# Mutating a nanobody against cytochrome c

This site on a Verrucomicrobiota cytochrome c posed a mixed chemical problem. Leucines, prolines and a phenylalanine offered nonpolar surface, but they lay among glutamates and amides, which are costly to bury without hydrogen-bond partners. All structures and binding effects here were inferred by computation, not observed.

Target sequence: MNWKLLALAAVVGAQLAPVEEPSNTPELALLMGDLQRLTHKLALSADAGNAVLAAFYLHESQEQLRKIQTEAPEYENLPVALLIDRLAHPAYAPMQDAVTAKDAKRMREAVNSIVQACNACHTATQHGFIRITPGTEVNPFNQSFAP

Starting nanobody: QVQLQESGGGLVQPGGSLRLSCAASGFKNDNGVMYWVRQAPEKGLEWVSTIIVGIRITYYKDSVKGRFTVSRDNAKNTLYLQMNSLKPEDAAQYYCAKGVVVVDDDTVIVRRIIYRGQGTQVTVSS

In silico complex, binder last:
């Protein structure tokens, strides 16, 4: 916790002067970039109705969530690991049933729920300027997602 | 401007209870993160608890879990810290704090700024 920085704040009238907290976690941004790539491919697989590929990227996305929880459990006094437990894992879990059923409609619905959870965390932590979308209108990769 | 004012401190015996209040103003849409921190004499600031307001997630320093509870009255824009089973080591000046993320439109630099109030004193003595 970076609370020692608050001890440096100057006192101004009835309120202490605000303190700018330095950014210090480039590792979280890199880990979130990997999650974004894996989950984007999950979304493209689900949109294409490719249940096998969706199963693969669901697994990889969930492994990346656990990696973030281990390697960057906190960011600027925010409990990233707890947030992932409360918001992200519950949002990814229903995709497993959709994939097992090979139900393309349920897979697309699960993608939307995942995107909502990503954005709920960003908004609640005042990072709402980072907005995630399903991103399935084009395929930006040199990879086919067709079944 | 974000303004925070703590109240509800006082003198209590070990095992007693107090409820601290933090009146907040200066933001219309509060999706931010609020904290309780404390400072004992000649010690640094110590984190006590956090609430993520928009999703109502709370978490606590291990030494206060089960004894302290953070809550918020959205209508009054007031944060509370209910402190039960108080111990001498809980004696401190208690502050509420709020984190705000600022993005500079011209330079696109992201900065995090912490506001806090003047605090309220909690004394635990027999």
């Amino acid at each position: 916790m970076n609370w020692k920085l608050l001890a440096l704040a100057a006192v101004v009238g009835a309120q202490l002067a605000p303190v700018e907290e330095p950014s210090n976690t480039p590792e979280l941004a890199l880990l979130m970039g990997d999650l974004q790539r894996l989950t984007h491919k999950l979304a493209l697989s689900a949109d294409a109705g490719n249940a096998v590929l969706a199963a693969f990227y669901l697994h990889e996305s969930q492994e990346q969530l656990r990696k973030i929880q281990t390697e960057a459990p906190e960011y600027e006094n925010l409990p990233v690991a707890l947030l992932i437990d409360r918001l992200a894992h519950p949002a990814y879990a229903p995709m497993q049933d959709a994939v097992t059923a090979k139900d393309a409609k349920r897979m697309r619905e699960a993608v939307n729920s995942i995107v909502q959870a990503c954005n709920a965390c960003h908004t609640a932590t005042q990072h709402g300027f980072i907005r995630i979308t399903p991103g399935t209108e084009v395929n930006p990769f040199n990879q086919s997602f067709a079944p | 401007q974000v303004q925070l004012q703590e109240s509800g401190g006082g003198l209590v015996q070990p095992g007693g209870s107090l409820r601290l209040s933090c009146a907040a103003s200066g933001f219309k849409n509060d999706n931010g993160v609020m904290y309780w921190v404390r400072q004992a004499p000649e010690k640094g600031l110590e984190w006590v608890s956090t609430i993520i307001v928009g999703i109502r997630i709370t978490y606590y320093k291990d030494s206060v879990k089960g004894r302290f509870t953070v809550s918020r009255d959205n209508a009054k824009n007031t944060l509370y810290l209910q402190m039960n089973s108080l111990k001498p080591e809980d004696a401190a000046q208690y502050y509420c704090a709020k984190g705000v993320v600022v993005v500079d439109d011209d330079t696109v630099i992201v900065r995090r700024i912490i506001y806090r109030g003047q605090g309220t004193q909690v004394t635990v003595s027999s």

Numbering runs sequentially along each chain, with no antibody scheme. Each variant was made from the current lead, initially the starting nanobody, and compared with it.

## N31V/I57E

N31V/I57E was expected to be a much weaker binder, and it had no reliable pose. Asn31 in CDR1 had only grazed the target, while Ile57 in CDR2 had rested on target Leu82 and Arg86. Glutamate might have paired with that arginine, but plausibly suited the leucine poorly.

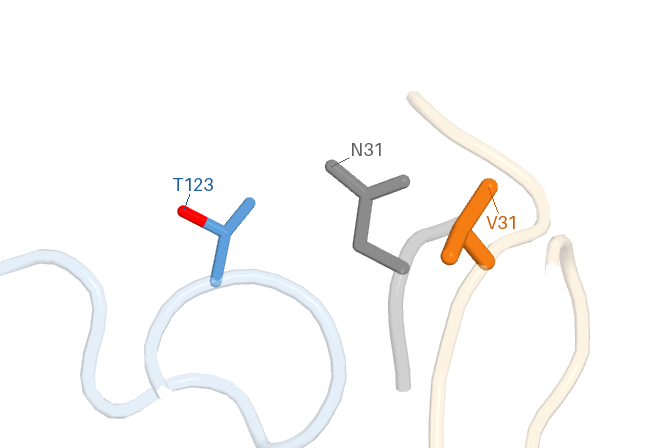
N31V overlaid on the earlier pose near target Thr123, with the old side chain gray, the new one orange and the target blue. These views use one predicted model apiece and draw its polar contacts as dashes; the discussion ignores those that don't recur across predictions.

## I55V/K98M

The prediction for I55V/K98M was a weaker binder. Binder Ile55 had touched target Ala124, and Lys98 had brushed target Gln126. One mutation shortened a nonpolar side chain and the other removed a charged hydrogen-bond donor, but with the docking uncertain, neither could be blamed.

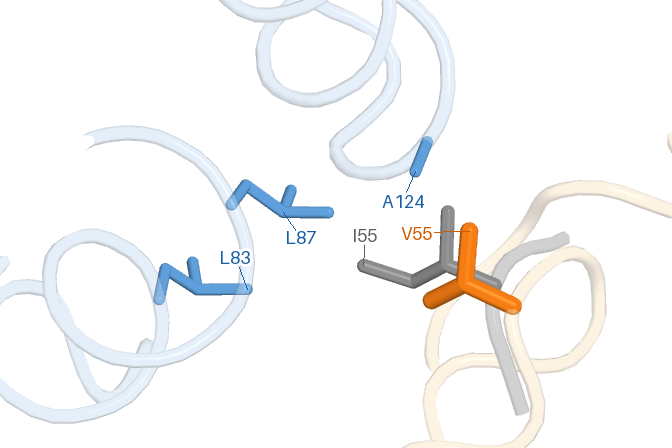
I55V on the earlier pose, beside target Leu83, Leu87 and Ala124.

## N31Y/R112Y

With N31Y/R112Y, a much weaker binder was expected. Arg112 in CDR3 had made a salt bridge and a backbone hydrogen bond with target Glu21, and had bonded to the backbone of target Glu76. No dependable pose emerged. An aromatic ring may have fitted this acidic patch badly, though the new bulk at binder position 31 could also have mattered.

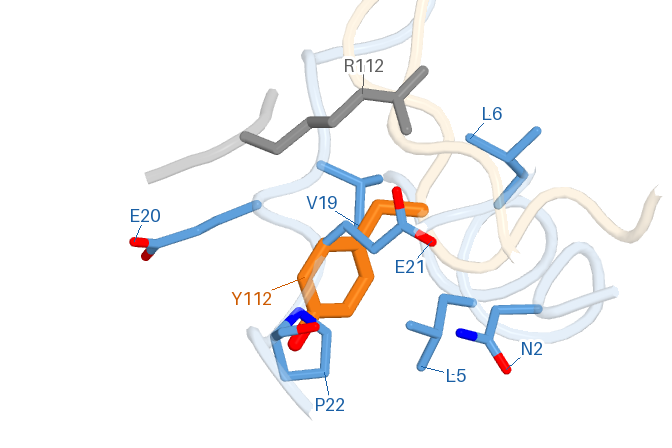
R112Y on the earlier pose, near target Val19, Glu20 and Glu21.

## R112H/I113F

R112H/I113F was also expected to bind much more weakly. Histidine put a mostly neutral ring where the binder had met target Glu21 and Glu76, and phenylalanine enlarged the side chain that had lain on target Pro18. Crowding was a possible cause, but the variant could not be placed reliably.

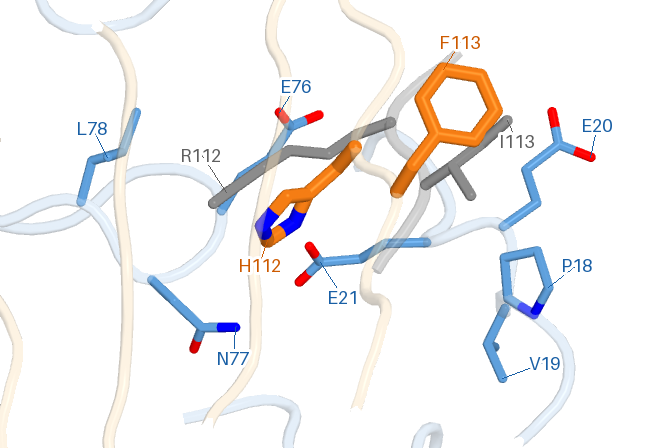
R112H/I113F on the earlier pose, with target Pro18, Glu21 and Glu76.

## V101L/I113S

V101L/I113S gave a much weaker predicted binder with no settled pose. Binder Val101 had contacted target Gln126 and Phe129, and leucine changed its shape. Serine at binder position 113 gave up most of the hydrocarbon that had covered target Pro18, a plausible cost.

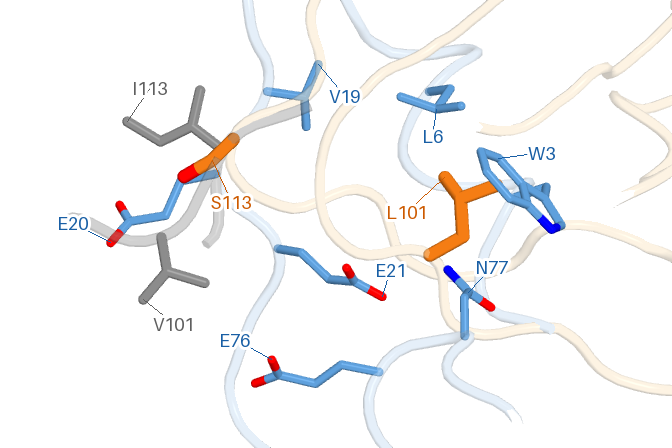
V101L/I113S on the earlier pose, near target Val19, Glu20 and Glu21.

## N31R/I55W/R112Y

A much weaker binder was expected from N31R/I55W/R112Y. Tyrosine again replaced the partner of target Glu21, tryptophan added bulk where isoleucine had met target Ala124, and arginine brought charge to the edge of the interface. Without a trustworthy model, their effects could not be separated.

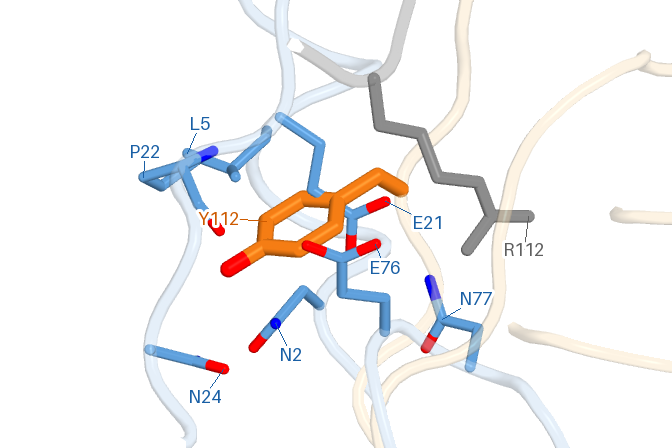
R112Y on the earlier pose, among target Glu21, Glu76 and Asn77.

## Y35I/V101Y

Y35I/V101Y was expected to be a much weaker binder, and its placement was uncertain. Binder Tyr35 had lain against target Trp3 and Asn77, and isoleucine offered neither its ring nor its hydroxyl. Tyrosine at binder position 101 may have been too large beside target Gln126 and Phe129.

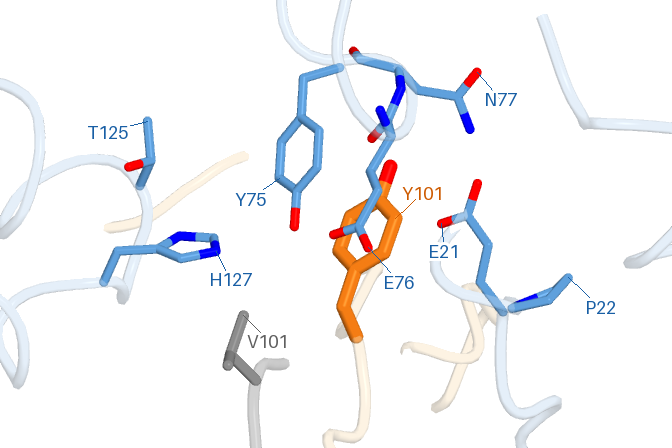
V101Y on the earlier pose, near target Glu76, Thr125 and His127.

## D30S/R56D

D30S/R56D was expected to bind about as well as the current lead and was not kept. Neither position made a lasting target contact before or after, which probably explained why the charge changes were tolerated.

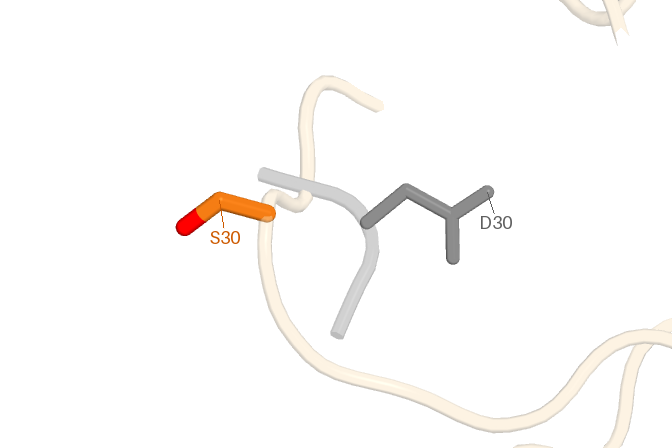
D30S, with no target residue close enough to draw.

## G32R/Y59N/I114E

For G32R/Y59N/I114E, the expectation was a weaker binder, with no clear pose. Binder Tyr59 had covered target Pro79 and Leu82, while Ile114 had touched target Leu6 and paired backbones with target Val19. Polar replacements plausibly matched these nonpolar partners less well, and arginine needed room where binder Gly32 had skimmed target Ala124 and Gln126.

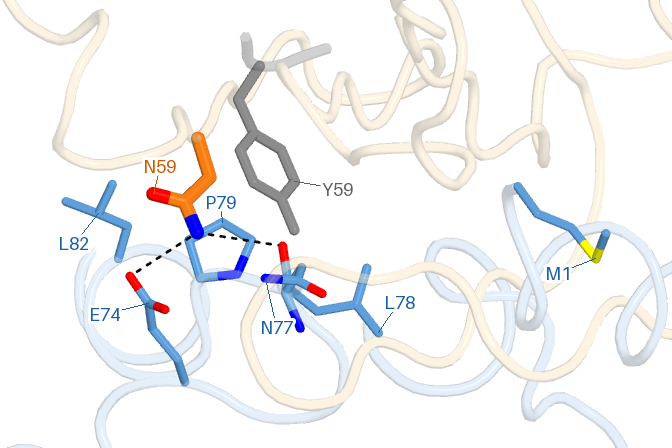
Y59N with target Glu74, Pro79 and Leu82.

## Y35W/Y59F/I113V

Y35W/Y59F/I113V was likewise predicted to be a weaker binder. The original side chains had met target Trp3 and Asn77, Pro79 and Leu82, and Pro18, respectively. All three mutations were conservative, so exact shape or the tyrosine hydroxyls may have mattered, but no firm pose showed how.

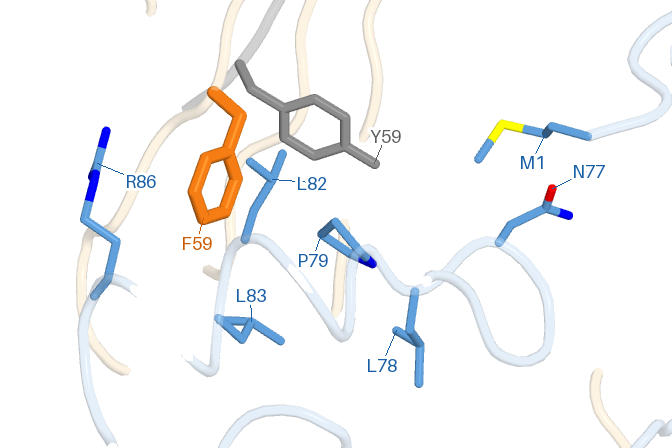
Y59F with target Pro79, Leu82 and Leu83.

## I113L/I114D

I113L/I114D was expected to yield a much weaker binder. The isoleucines had contacted target Pro18 and Leu6, respectively. The variant did not dock convincingly, perhaps because aspartate brought charge beside the backbone pairing with target Val19, or because leucine branched differently.

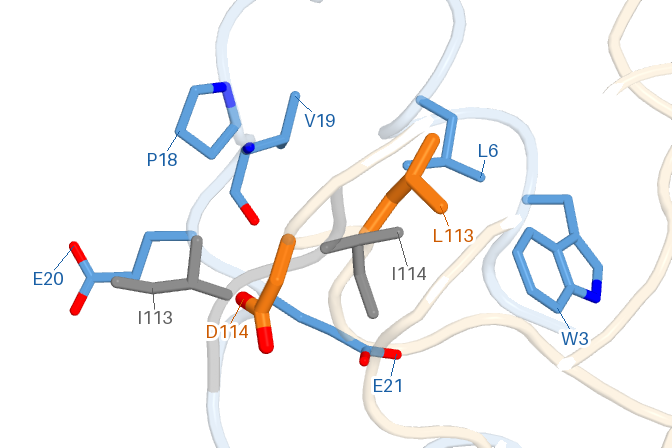
I113L/I114D on the earlier pose, with target Leu6, Pro18 and Val19.

## G99P/V110H/R112N

G99P/V110H/R112N was expected to be a much stronger binder and became the current lead. Binder Gly99 had hardly reached target Gln126, whereas Pro99 hydrogen-bonded to it through the backbone. Binder residue 110 moved from target Phe129 to Leu5, and Asn112 replaced the arginine's network with a hydrogen bond to target Glu21. The salt bridge was therefore dispensable in this combination.

The pose shifted, bringing binder Val33 against target Thr125 and Gln126, with a backbone hydrogen bond to the latter. Binder Tyr35 and Val37 left target Trp3, and Trp47 left target Met1. Proline may have stiffened CDR3 while the compact asparagine allowed a new fit, but no mutation was tested alone.

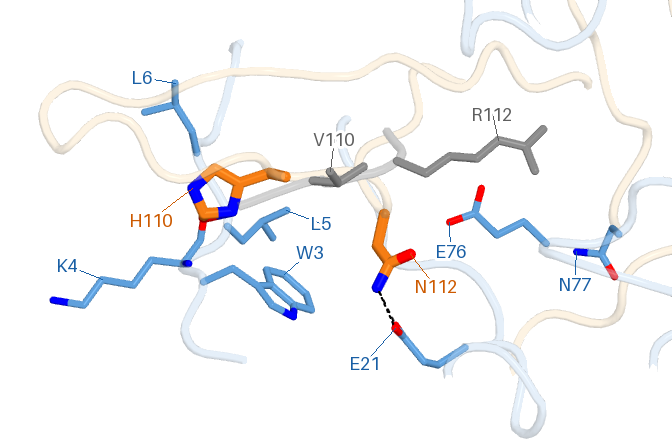
R112N and V110H with target Leu5, Glu21 and Glu76.

## I52T/N112Y/I113L

Against the new lead, I52T/N112Y/I113L was expected to be a much weaker binder and lacked a reliable pose. Binder Ile52 had nestled among target Leu78, Pro79, Leu83 and Ala124, a nonpolar cluster probably ill suited to threonine. Tyrosine removed the amide bonded to target Glu21, and leucine reshaped a side chain that had touched target Leu5 and Leu16.

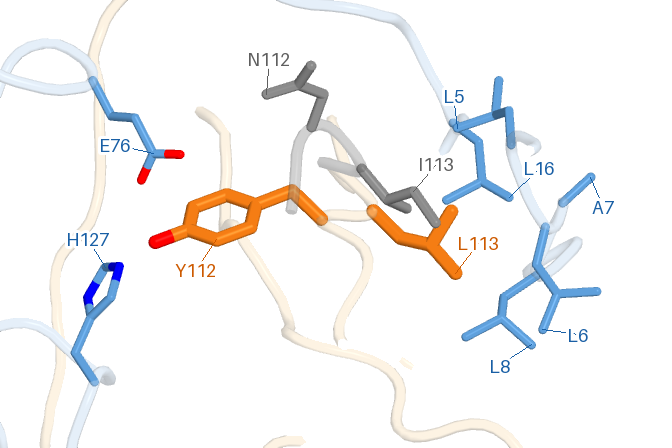
N112Y and I113L on the earlier pose, near target Leu5, Leu16 and Glu76.

## N31E/I109R

A stronger binder was expected from N31E/I109R, and both mutations were carried forward. Binder residue 31 had no steady contact in either form, while Arg109 just reached target Glu20, unlike the isoleucine before it. Charge attraction may have helped, but so slight a contact explained little.

As the pose shifted, binder Tyr35 gained a hydrogen bond to target Glu21, Tyr95 met target Leu16, and His110 moved from target Leu5 to Phe129. Binder Ile113 lost target Leu16, and Ile114 lost a backbone bond to target Ala17.

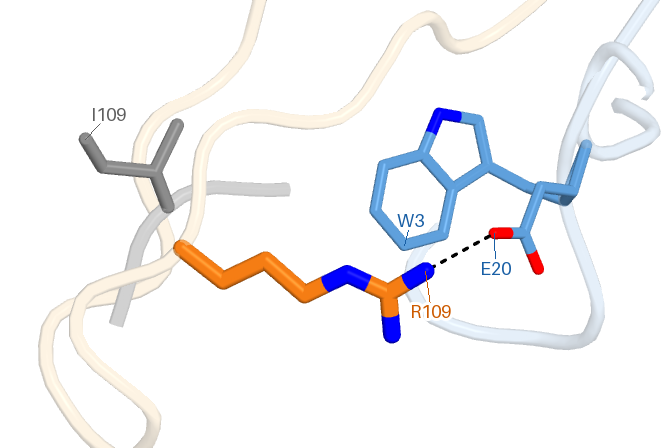
I109R with target Trp3 and Glu20.

## I55L/R109Q/I114F

I55L/R109Q/I114F was expected to be a comparable binder, so the current lead stayed. Binder Leu55 kept target Ala124 and added Leu87, but Gln109 and Phe114 made no steady contacts, ending the backbone pairing with target Val19. The shifted pose also lost the bond between binder Tyr35 and target Glu21. The added packing may have offset these losses, though the contacts did not fully explain the tie.

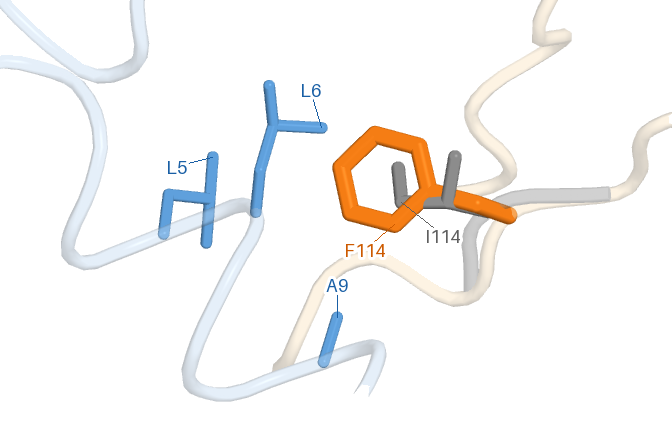
I114F near target Leu5, Leu6 and Ala9, with the old binder laid onto the new pose.

## G32W/T50M/Y59M

G32W/T50M/Y59M came out as a much weaker predicted binder. Binder Thr50 had hydrogen-bonded to the backbone of target Asn77, and Tyr59 to target Glu74. In an altered pose, the methionines made only packing contacts, Met50 with target Pro79 and Met59 with target Leu82, Leu83 and Arg86. Binder Trp32 merely grazed target Gln126, to which binder Val33 lost its backbone bond. New packing apparently could not replace the polar anchors.

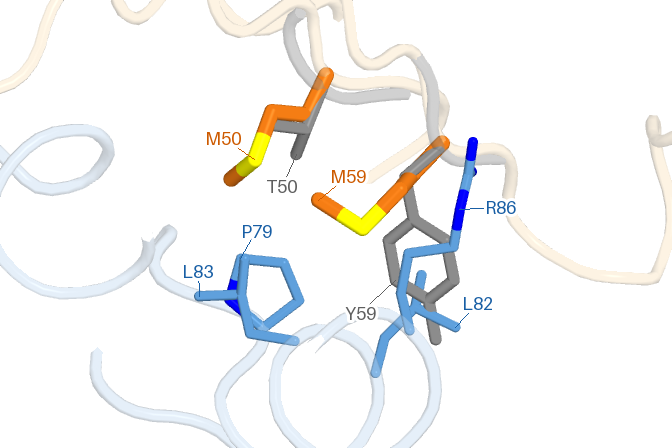
Y59M and T50M near target Pro79, Leu82, Leu83 and Arg86, with the old binder laid onto the new pose.

## I52P/R109S/N112L

I52P/R109S/N112L was expected to be a much weaker binder, with no credible pose. Proline may have distorted CDR2 at the nonpolar cluster, and serine lacked arginine's reach toward target Glu20. A leucine side chain could not reproduce the hydrogen bonds from binder Asn112 to target Glu21 and Glu76.

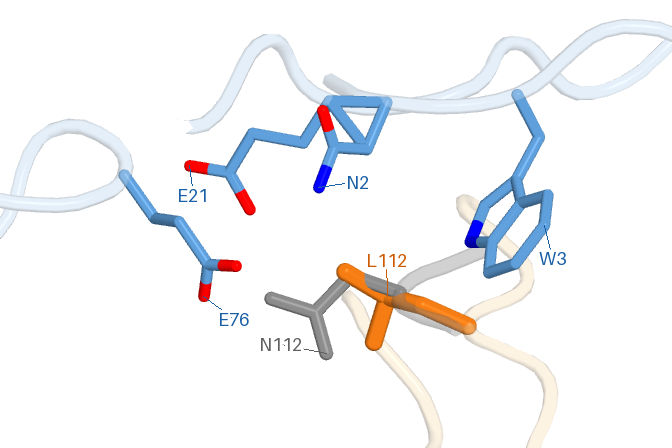
N112L on the earlier pose, with target Glu21 and Glu76.

## The final design and what the target wanted

The best design carried N31E/G99P/I109R/V110H/R112N and was expected to be a much stronger binder than the start. Its interface was modelled with moderate confidence.

Final sequence: QVQLQESGGGLVQPGGSLRLSCAASGFKNDEGVMYWVRQAPEKGLEWVSTIIVGIRITYYKDSVKGRFTVSRDNAKNTLYLQMNSLKPEDAAQYYCAKPVVVVDDDTVRHRNIIYRGQGTQVTVSS

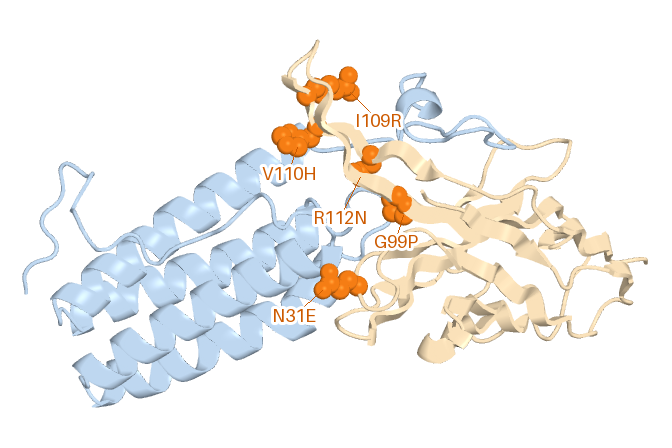
The final complex, with the target pale blue, the binder pale orange and the mutated side chains as orange spheres.

The predictions favored aliphatic side chains on the target's nonpolar patches: binder Ile52 in the cluster around target Leu78 and Pro79, Val101 on target Phe129, and Ile113 on target Pro18. They also favored hydrogen-bonding side chains at binder positions 35, 50, 59 and 112, facing target Glu21, Glu74, Glu76 and Asn77. Backbone bonds from binder Val33 and Pro99 to target Gln126, and from binder Ile114 to target Val19, completed the main anchors.

The predictions disfavored variants with rings or leucine at binder position 112, acids at 114, or replacements for Tyr35, Ile52, Tyr59 or Ile113. Because mutations always came in groups, these preferences remained inferences. Overall, the models favored a compact polar residue between the target's glutamates, with hydrogen bonds preserved around closely fitted nonpolar contacts.